# A minibinder against the NUDIX protein YjhB, mutation by mutation

The target was the ADP-ribose pyrophosphatase YjhB, a NUDIX family protein from Thermoactinomycetaceae, or possibly one domain of it.

Target sequence: MKDRGSVILIRGNRVALIKRVRDGMTFYVIPGGRIKEGESPEDATIREAFEELGVTIAIKERVAIIEFNGGLQYYFLGEITGGTFGTGQGKEFTQLDRKRGTFETVWMEIKDLADHDVRPREIADLLLTGSVK

Starting design, a 74-residue minibinder: QNFEFRVIPSRGYRRLIFQSNDGQLYITARLEGGQWYFTVIEPPAKLNKEELRKLFKEAAKEFKKAEKEFLKKQ

This is the structural model for those sequences.
């Protein structure tokens, strides 16, 4: 599995997520993507924020790392510094998908994370503790 | 970097404690769809990629050892 960088963006009491509908299932993921060769986790996360969300960001800190099958998934707290949220132009928003999946950027109230399939669950639980702001 | 491991099983999931010169780390483990996820939150020292891979490789080994001991007692 390849390494990934993802960003936690908080505005007030809401967090930025990508809503996915696939195979009749609705779930939400923390924005991010694969780290390219020669790219730092921070730089990958910044690039993916622009691609998926249409925003420029500054990385504030690394808050968690998840290991799965040899791959490292980095989670950063970030801050939006420009762009327009919801105007991402990555392949996920412009390609025909043979599956019934969709991508939609959303702001979800942090208190509601427990009521939805938010992935990874470890990050949703971290946000629900109120220790990340 | 020098790490010592202790495993503290608890109901619902398992935690691993790493003892280092800089303090303690907690790693949680979650099983989903037959696959393990290991998570460290706010590590007390900034670890580079190789140090992280080593940390998680050792954590997985210690977790599997603790799991085997738990199953023997069933």
């Amino acid at each position: 599995m390849k390494d990934r960088g993802s960003v936690i963006l908080i505005r007030g009491n809401r967090v930025a997520l990508i809503k996915r509908v696939r195979d009749g299932m609705t779930f939400y993921v923390i924005p991010g993507g694969r780290i390219k060769e020669g790219e730092s986790p921070e730089d990958a996360t910044i690039r993916e924020a622009f691609e998926e969300l249409g925003v420029t960001i500054a990385i504030k800190e690394r808050v968690a790392i998840i290991e799965f099958n040899g791959g490292l998934q980095y989670y950063f707290l970030g801050e939006i510094t420009g762009g327009t949220f919801g105007t991402g132009q990555g392949k996920e928003f412009t390609q025909l998908d043979r599956k019934r999946g969709t991508f939609e950027t959303v702001w979800m109230e942090i208190k509601d994370l427990a009521d939805h399939d938010v992935r990874p669950r470890e990050i949703a639980d971290l946000l629900l503790t109120g220790s990340v702001k | 970097q020098n790490f010592e491991f202790r495993v503290i099983p608890s109901r619902g999931y398992r935690r691993l404690i790493f003892q280092s010169n800089d303090g303690q780390l907690y790693i949680t483990a979650r099983l989903e769809g037959g696959q393990w996820y290991f998570t460290v939150i706010e590590p007390p020292a900034k670890l580079n990629k190789e140090e992280l891979r080593k940390l998680f490789k050792e954590a997985a080994k210690e977790f599997k050892k603790a799991e085997k001991e738990f199953l023997k007692k069933q």

All structures and outcomes here came from computational prediction, and none was confirmed by experiment.

The binder's fourth strand lay along a target strand, with the backbones of binder F38, V40 and E42 hydrogen bonded to those of target E67, I65 and V63. On one face of this pairing, binder Q35, Y37, T39 and I41 covered a patch formed by target F68, I66, E122 and L126, while binder R30 made a salt bridge to E122. On the other, the binder's helix set L52 and F56 against target I65 and L72, and paired K49 and R53 with target D3.

## Trial 1. Position 30

The prediction for R to Y at position 30 was weaker binding than the starting design. From the binder's third strand, R30 had leaned on target E122 and paired with its charge, and tyrosine cannot make that salt bridge. This seemed the likely cost, though the mutant could not be placed reliably. The starting design remained the running best.

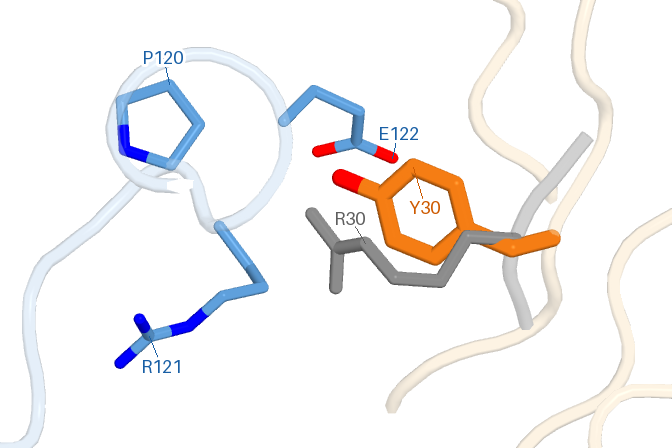
R to Y at position 30 near target P120, R121 and E122, with the old side chain gray, the new one orange and target residues blue. Here and below, any dashes link polar atoms that lie close in one sampled model; only those that persist from model to model count as bonds in the text.

## Trial 2. Positions 40 and 52

Relative to the running best, V to I at position 40 with L to Q at position 52 made a far poorer predicted binder. Both original side chains had rested on target I65, and L52 also on target L72. No trustworthy pose emerged. A polar amide in that greasy patch was the natural suspect, but the pair did not separate the two mutations.

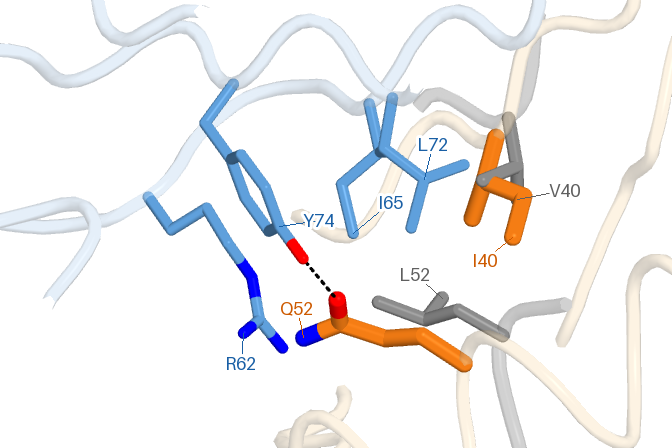
L to Q at position 52 and V to I at position 40, with target R62, I65, L72 and Y74.

## Trial 3. Positions 46 and 47

K to F at position 46 with L to Q at position 47 seemed to hurt modelled binding. Both lay in the loop before the binder's helix. Residue 46 only grazed target R62 either way, so the ring found little to cover, and Q47 lost the hydrogen bond that the L47 backbone had made to R62. New packing by binder F38 and P43 apparently did not compensate.

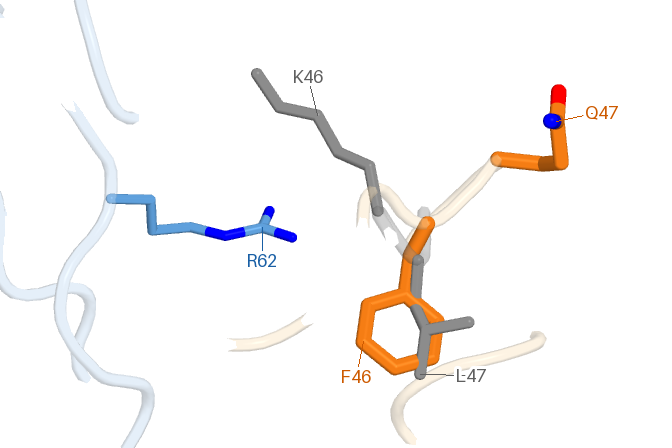
K to F at position 46 and L to Q at position 47, beside target R62.

## Trial 4. Positions 30 and 56

R to T at position 30 with F to L at position 56 was expected to come out far behind the running best. Threonine could not keep the salt bridge to target E122, and leucine offered less surface than the ring that had spanned target I65, E67 and L72. Both faces of the interface may have suffered, but the pose was too uncertain to tell.

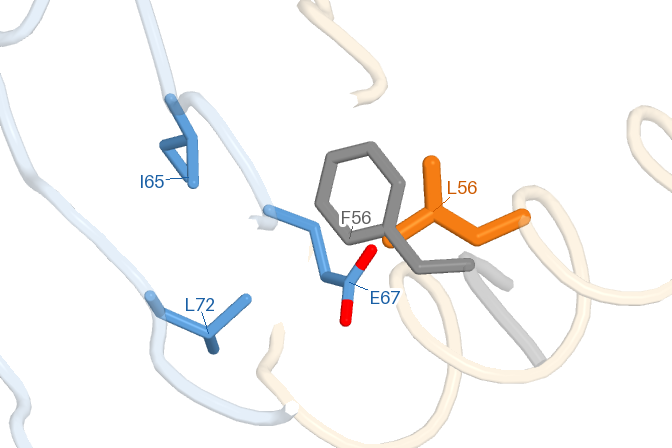
F to L at position 56, with target I65, E67 and L72.

## Trial 5. Positions 37 and 46

For Y to D at position 37 with K to W at position 46, the computed binding was much weaker. Y37 had covered target I66 and F68, whereas K46 had hardly reached target R62. A carboxylate against hydrophobic side chains is usually costly, although without a dependable pose or separate mutants the tryptophan could not be cleared.

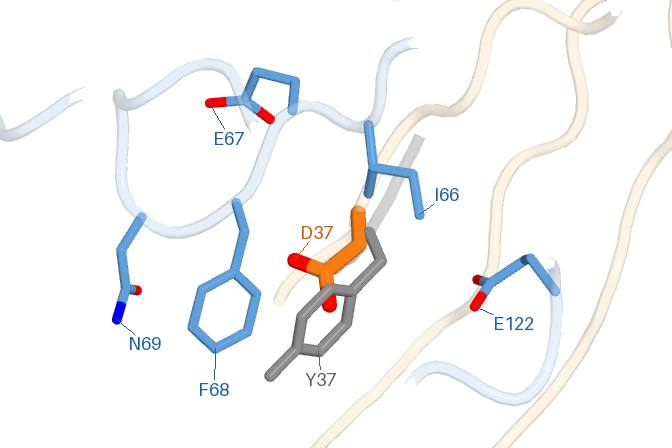
Y to D at position 37, with target I66, E67, F68, N69 and E122.

## Trial 6. Position 39

T to W at position 39 made the design a poorer predicted binder than the running best. Tryptophan touched target I66 and E122 just as threonine had, and binder Y13 gained a hydrogen bond to target D125, but neighbouring Y37 lost its hold on I66. The large indole probably crowded its neighbour on the strand.

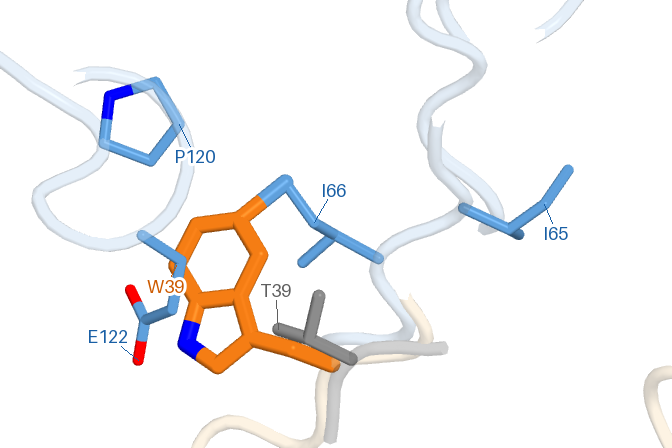
T to W at position 39, among target I65, I66, P120 and E122.

## Trial 7. Position 37

Y to M at position 37 seemed to help predicted binding, and the mutant became the running best. Methionine kept the contacts with target I66 and F68. Binder E32 now reached F68 too, while R30 stopped packing against target E122. A flexible hydrophobic chain may have fitted this patch better than a rigid ring, though the contacts alone did not settle that.

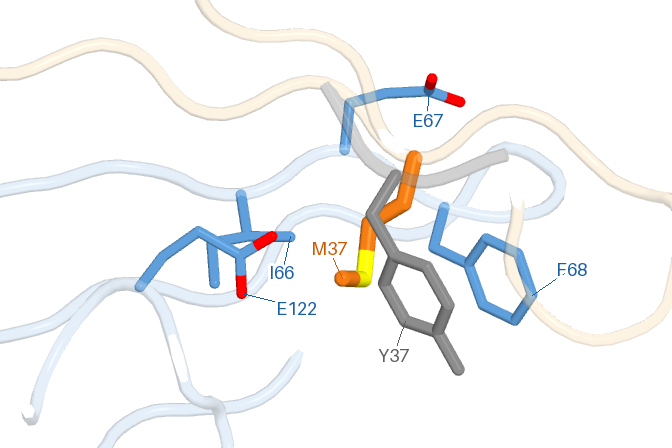
Y to M at position 37, with target I66, E67, F68 and E122.

## Trial 8. Positions 41 and 42

I to F at position 41 with E to F at position 42 was predicted to finish ahead of the running best, and both were kept. F41 retained target L126 and added E122. F42 gave up the glutamate's salt bridge to target R62, preserved the backbone bond and packing with V63, and extended onto target L126 and S131. Broader nonpolar burial plausibly outweighed the lost charge pair, but neither ring could be credited alone.

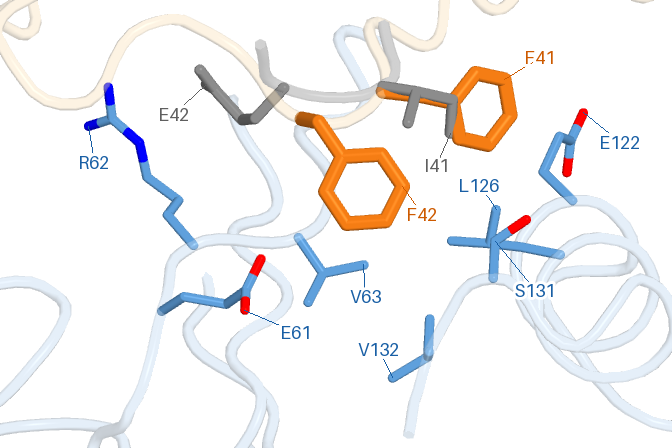
E to F at position 42 and I to F at position 41, with target R62, V63, E122, L126 and S131.

## Trial 9. Positions 20 and 32

The calculation for S to T at position 20 with E to V at position 32 gave tighter binding, and this pair was carried forward as well. Residue 20 had no consistent contact in either form. Residue 32 stayed on target F68, where valine was arguably the more suitable partner for an aromatic ring. Elsewhere, binder R11 gained packing and a backbone hydrogen bond with target R121, plus a salt bridge to target D125. Which mutation brought that about was unclear.

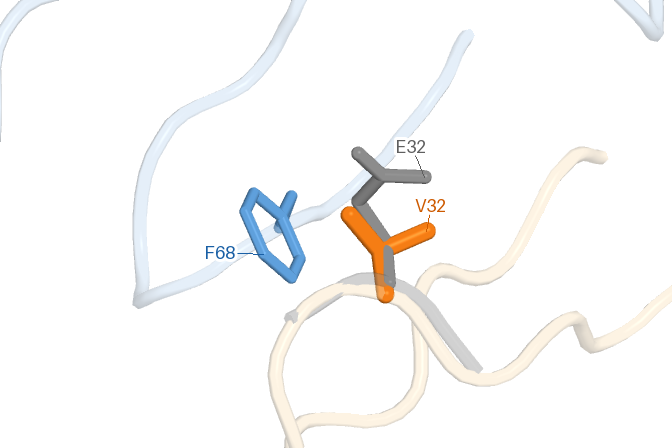
E to V at position 32, beside target F68.

## Trial 10. Position 47

On its own, L to Q at position 47 made a poorer predicted binder than the running best. The backbone hydrogen bond to target R62 survived this time, but binder V40 no longer pressed on target I65. Leucine may have helped seat the loop and the adjoining strand.

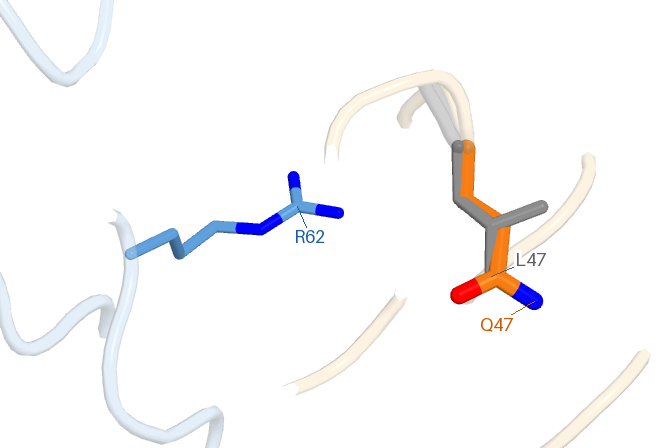
L to Q at position 47, beside target R62.

## Trial 11. Positions 45 and 46

A to L at position 45 with K to A at position 46 appeared to harm binding in the model. Residue 45 still only brushed target R62, and residue 46 had no stable contact before or after. Binder R11 lost its backbone bond to target R121, but nothing local explained the result.

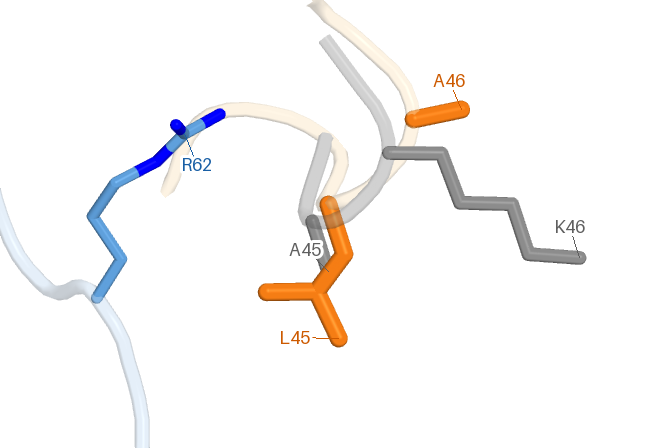
A to L at position 45 and K to A at position 46, near target R62.

## Trial 12. Position 40

V to I at position 40 was expected to come out about level with the running best, so valine stayed. Isoleucine kept the backbone bond to target I65 but lost the side-chain contact, while binder Y13 gained a hydrogen bond to the backbone of target E122. This tolerance pointed to Q52 as the trouble in trial 2, although the background had since changed.

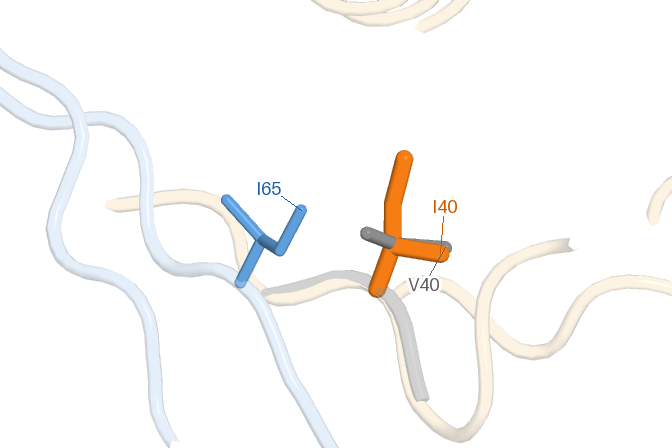
V to I at position 40, beside target I65.

## Trial 13. Positions 42 and 56

Weaker binding was computed for F to M at position 42 with F to L at position 56. M42 held target V63 but let go of L126 and S131, and L56 held target E67 but not I65 or L72. Each replacement covered less than its ring had, so either could have contributed, despite extra packing by binder F41 and P43.

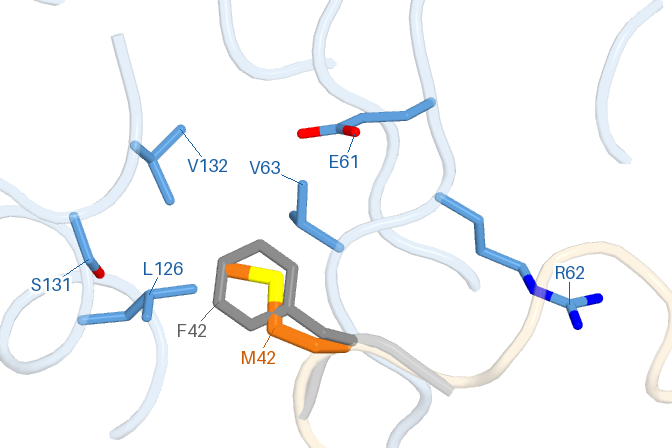
F to M at position 42, with target V63, L126 and S131.

## Trial 14. Position 30

Against the running best, R to E at position 30 gave a poorer binder in the prediction. Arginine had lain along target R121, despite their shared charge, and bridged to E122. Glutamate put a negative charge beside E122, presumably turning attraction into repulsion. Binder R11 also came away from R121.

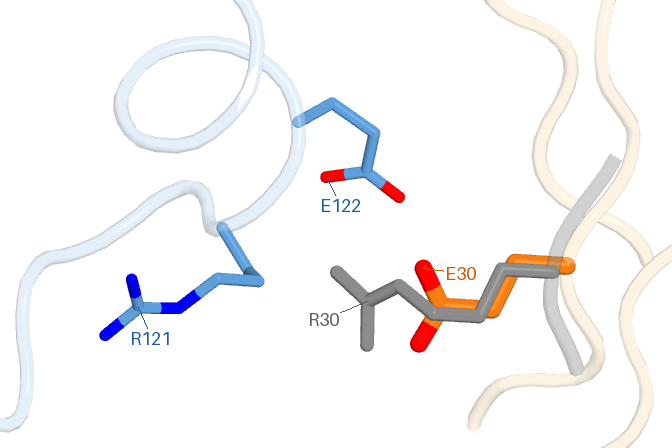
R to E at position 30, with target R121 and E122.

## Trial 15. Position 30

R to Y at position 30, now in the updated background, again seemed to hurt predicted binding. Tyrosine scarcely reached target E122, and neither it nor binder R11 held target R121. Since a neutral residue also fell short, repulsion was probably not the whole story for glutamate, and the salt bridge itself appeared to matter.

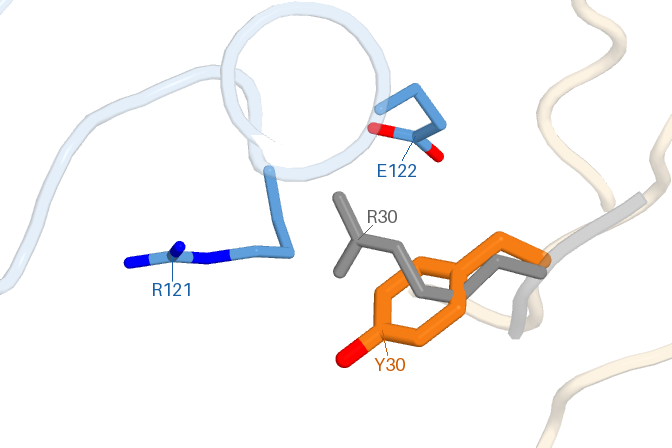
R to Y at position 30, with target R121 and E122.

## Trial 16. Position 42

F to L at position 42 was predicted to fall behind the running best. The backbone bond to target V63 remained, but the packing against V63, L126 and S131 disappeared, as did the backbone bond from binder R11 to target R121. This single mutation suggested that hydrophobicity was not enough, and that the ring's reach counted.

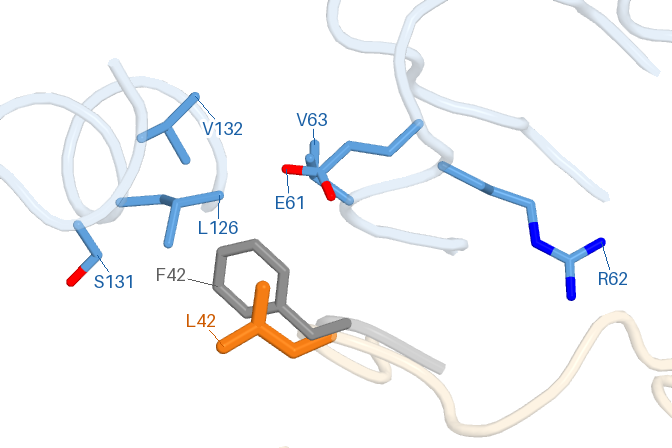
F to L at position 42, with target V63, L126 and S131.

## Trial 17. Positions 30 and 53

For R to K at both positions 30 and 53, the model gave weaker binding. K30 kept the salt bridge to target E122 but left R121, as did binder R11. K53 still hydrogen bonded to the backbone of target G70, but lost the salt bridge to D3 and the contact with L72. Charge alone seemed insufficient at one or both sites, perhaps because lysine lacks arginine's broad, flat guanidinium group.

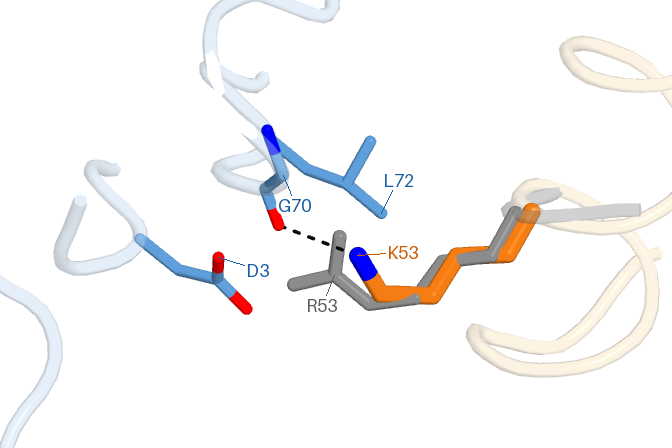
R to K at position 53, with target D3, G70 and L72.

## Trial 18. Position 35

Q to N at position 35 made a roughly equivalent predicted binder, and the running best was retained. Both amides rested against target F68, so this contact apparently tolerated a side chain one methylene shorter.

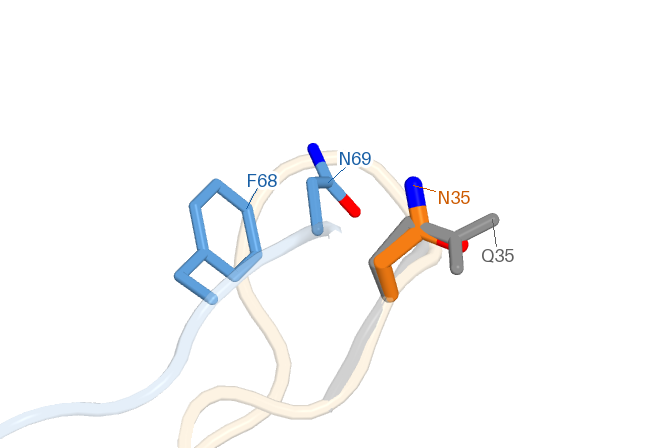
Q to N at position 35, with target F68 and N69.

## Trial 19. Positions 37 and 56

M to S at position 37 with F to I at position 56 looked harmful to modelled binding. Serine kept target F68 and found a hydrogen bond to the backbone of E67, but lost I66. Isoleucine, like leucine before it, touched only target E67 and left I65 and L72. Reduced hydrophobic cover was the likely cause, though the share of each mutation was unknown.

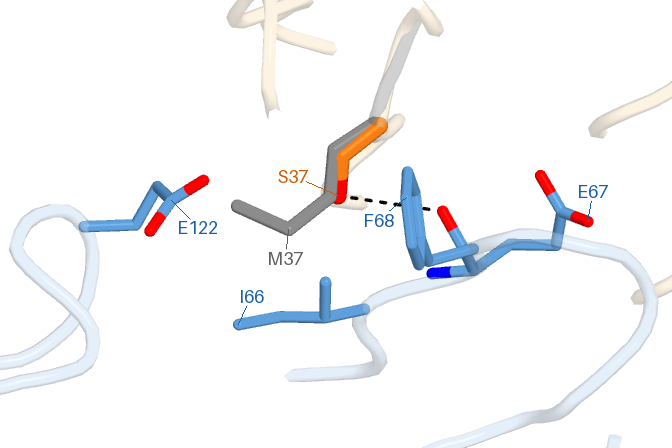
M to S at position 37, with target I66, E67, F68 and E122.

## The final design

The best design overall came from trial 9 and was predicted to bind far better than the start. It carried S to T at position 20, E to V at 32, Y to M at 37, I to F at 41 and E to F at 42.

Final sequence: QNFEFRVIPSRGYRRLIFQTNDGQLYITARLVGGQWMFTVFFPPAKLNKEELRKLFKEAAKEFKKAEKEFLKKQ

Its interface was modelled with confidence, with the original strand pairing intact and binder R11 and Y13 extending the footprint along the target helix bearing R121, E122 and D125.

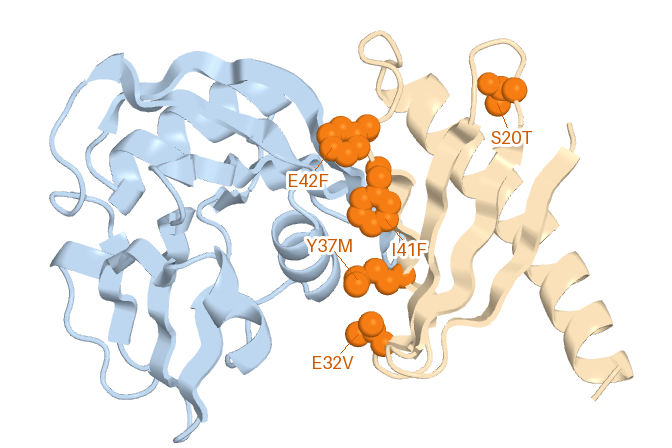
The whole final complex, with the target pale blue, the binder pale orange and side chains that differ from the start as orange spheres.

## What this target wants from a binder

The predictions favored backbone pairing from binder positions 38, 40 and 42 to target E67, I65 and V63, with hydrophobic cover on both faces. The clearest preferences were methionine at 37, over target I66 and F68, and phenylalanine at 42, across target V63, L126 and S131. Binder V32, F41, L52 and F56 fitted the same picture, though they were only changed in pairs.

Around that core, the predictions favored arginine at 30 for target E122 and, less directly, binder R53 for target D3 and binder R11 for target D125. Conservative changes at 35 and 40 were tolerated. The predictions argued against tryptophan at 39, glutamine at 47, glutamate or tyrosine at 30 and loss of the ring at 42. On paired evidence, they also disfavored small polar residues at 37, glutamine at 52 and smaller aliphatic side chains at 56.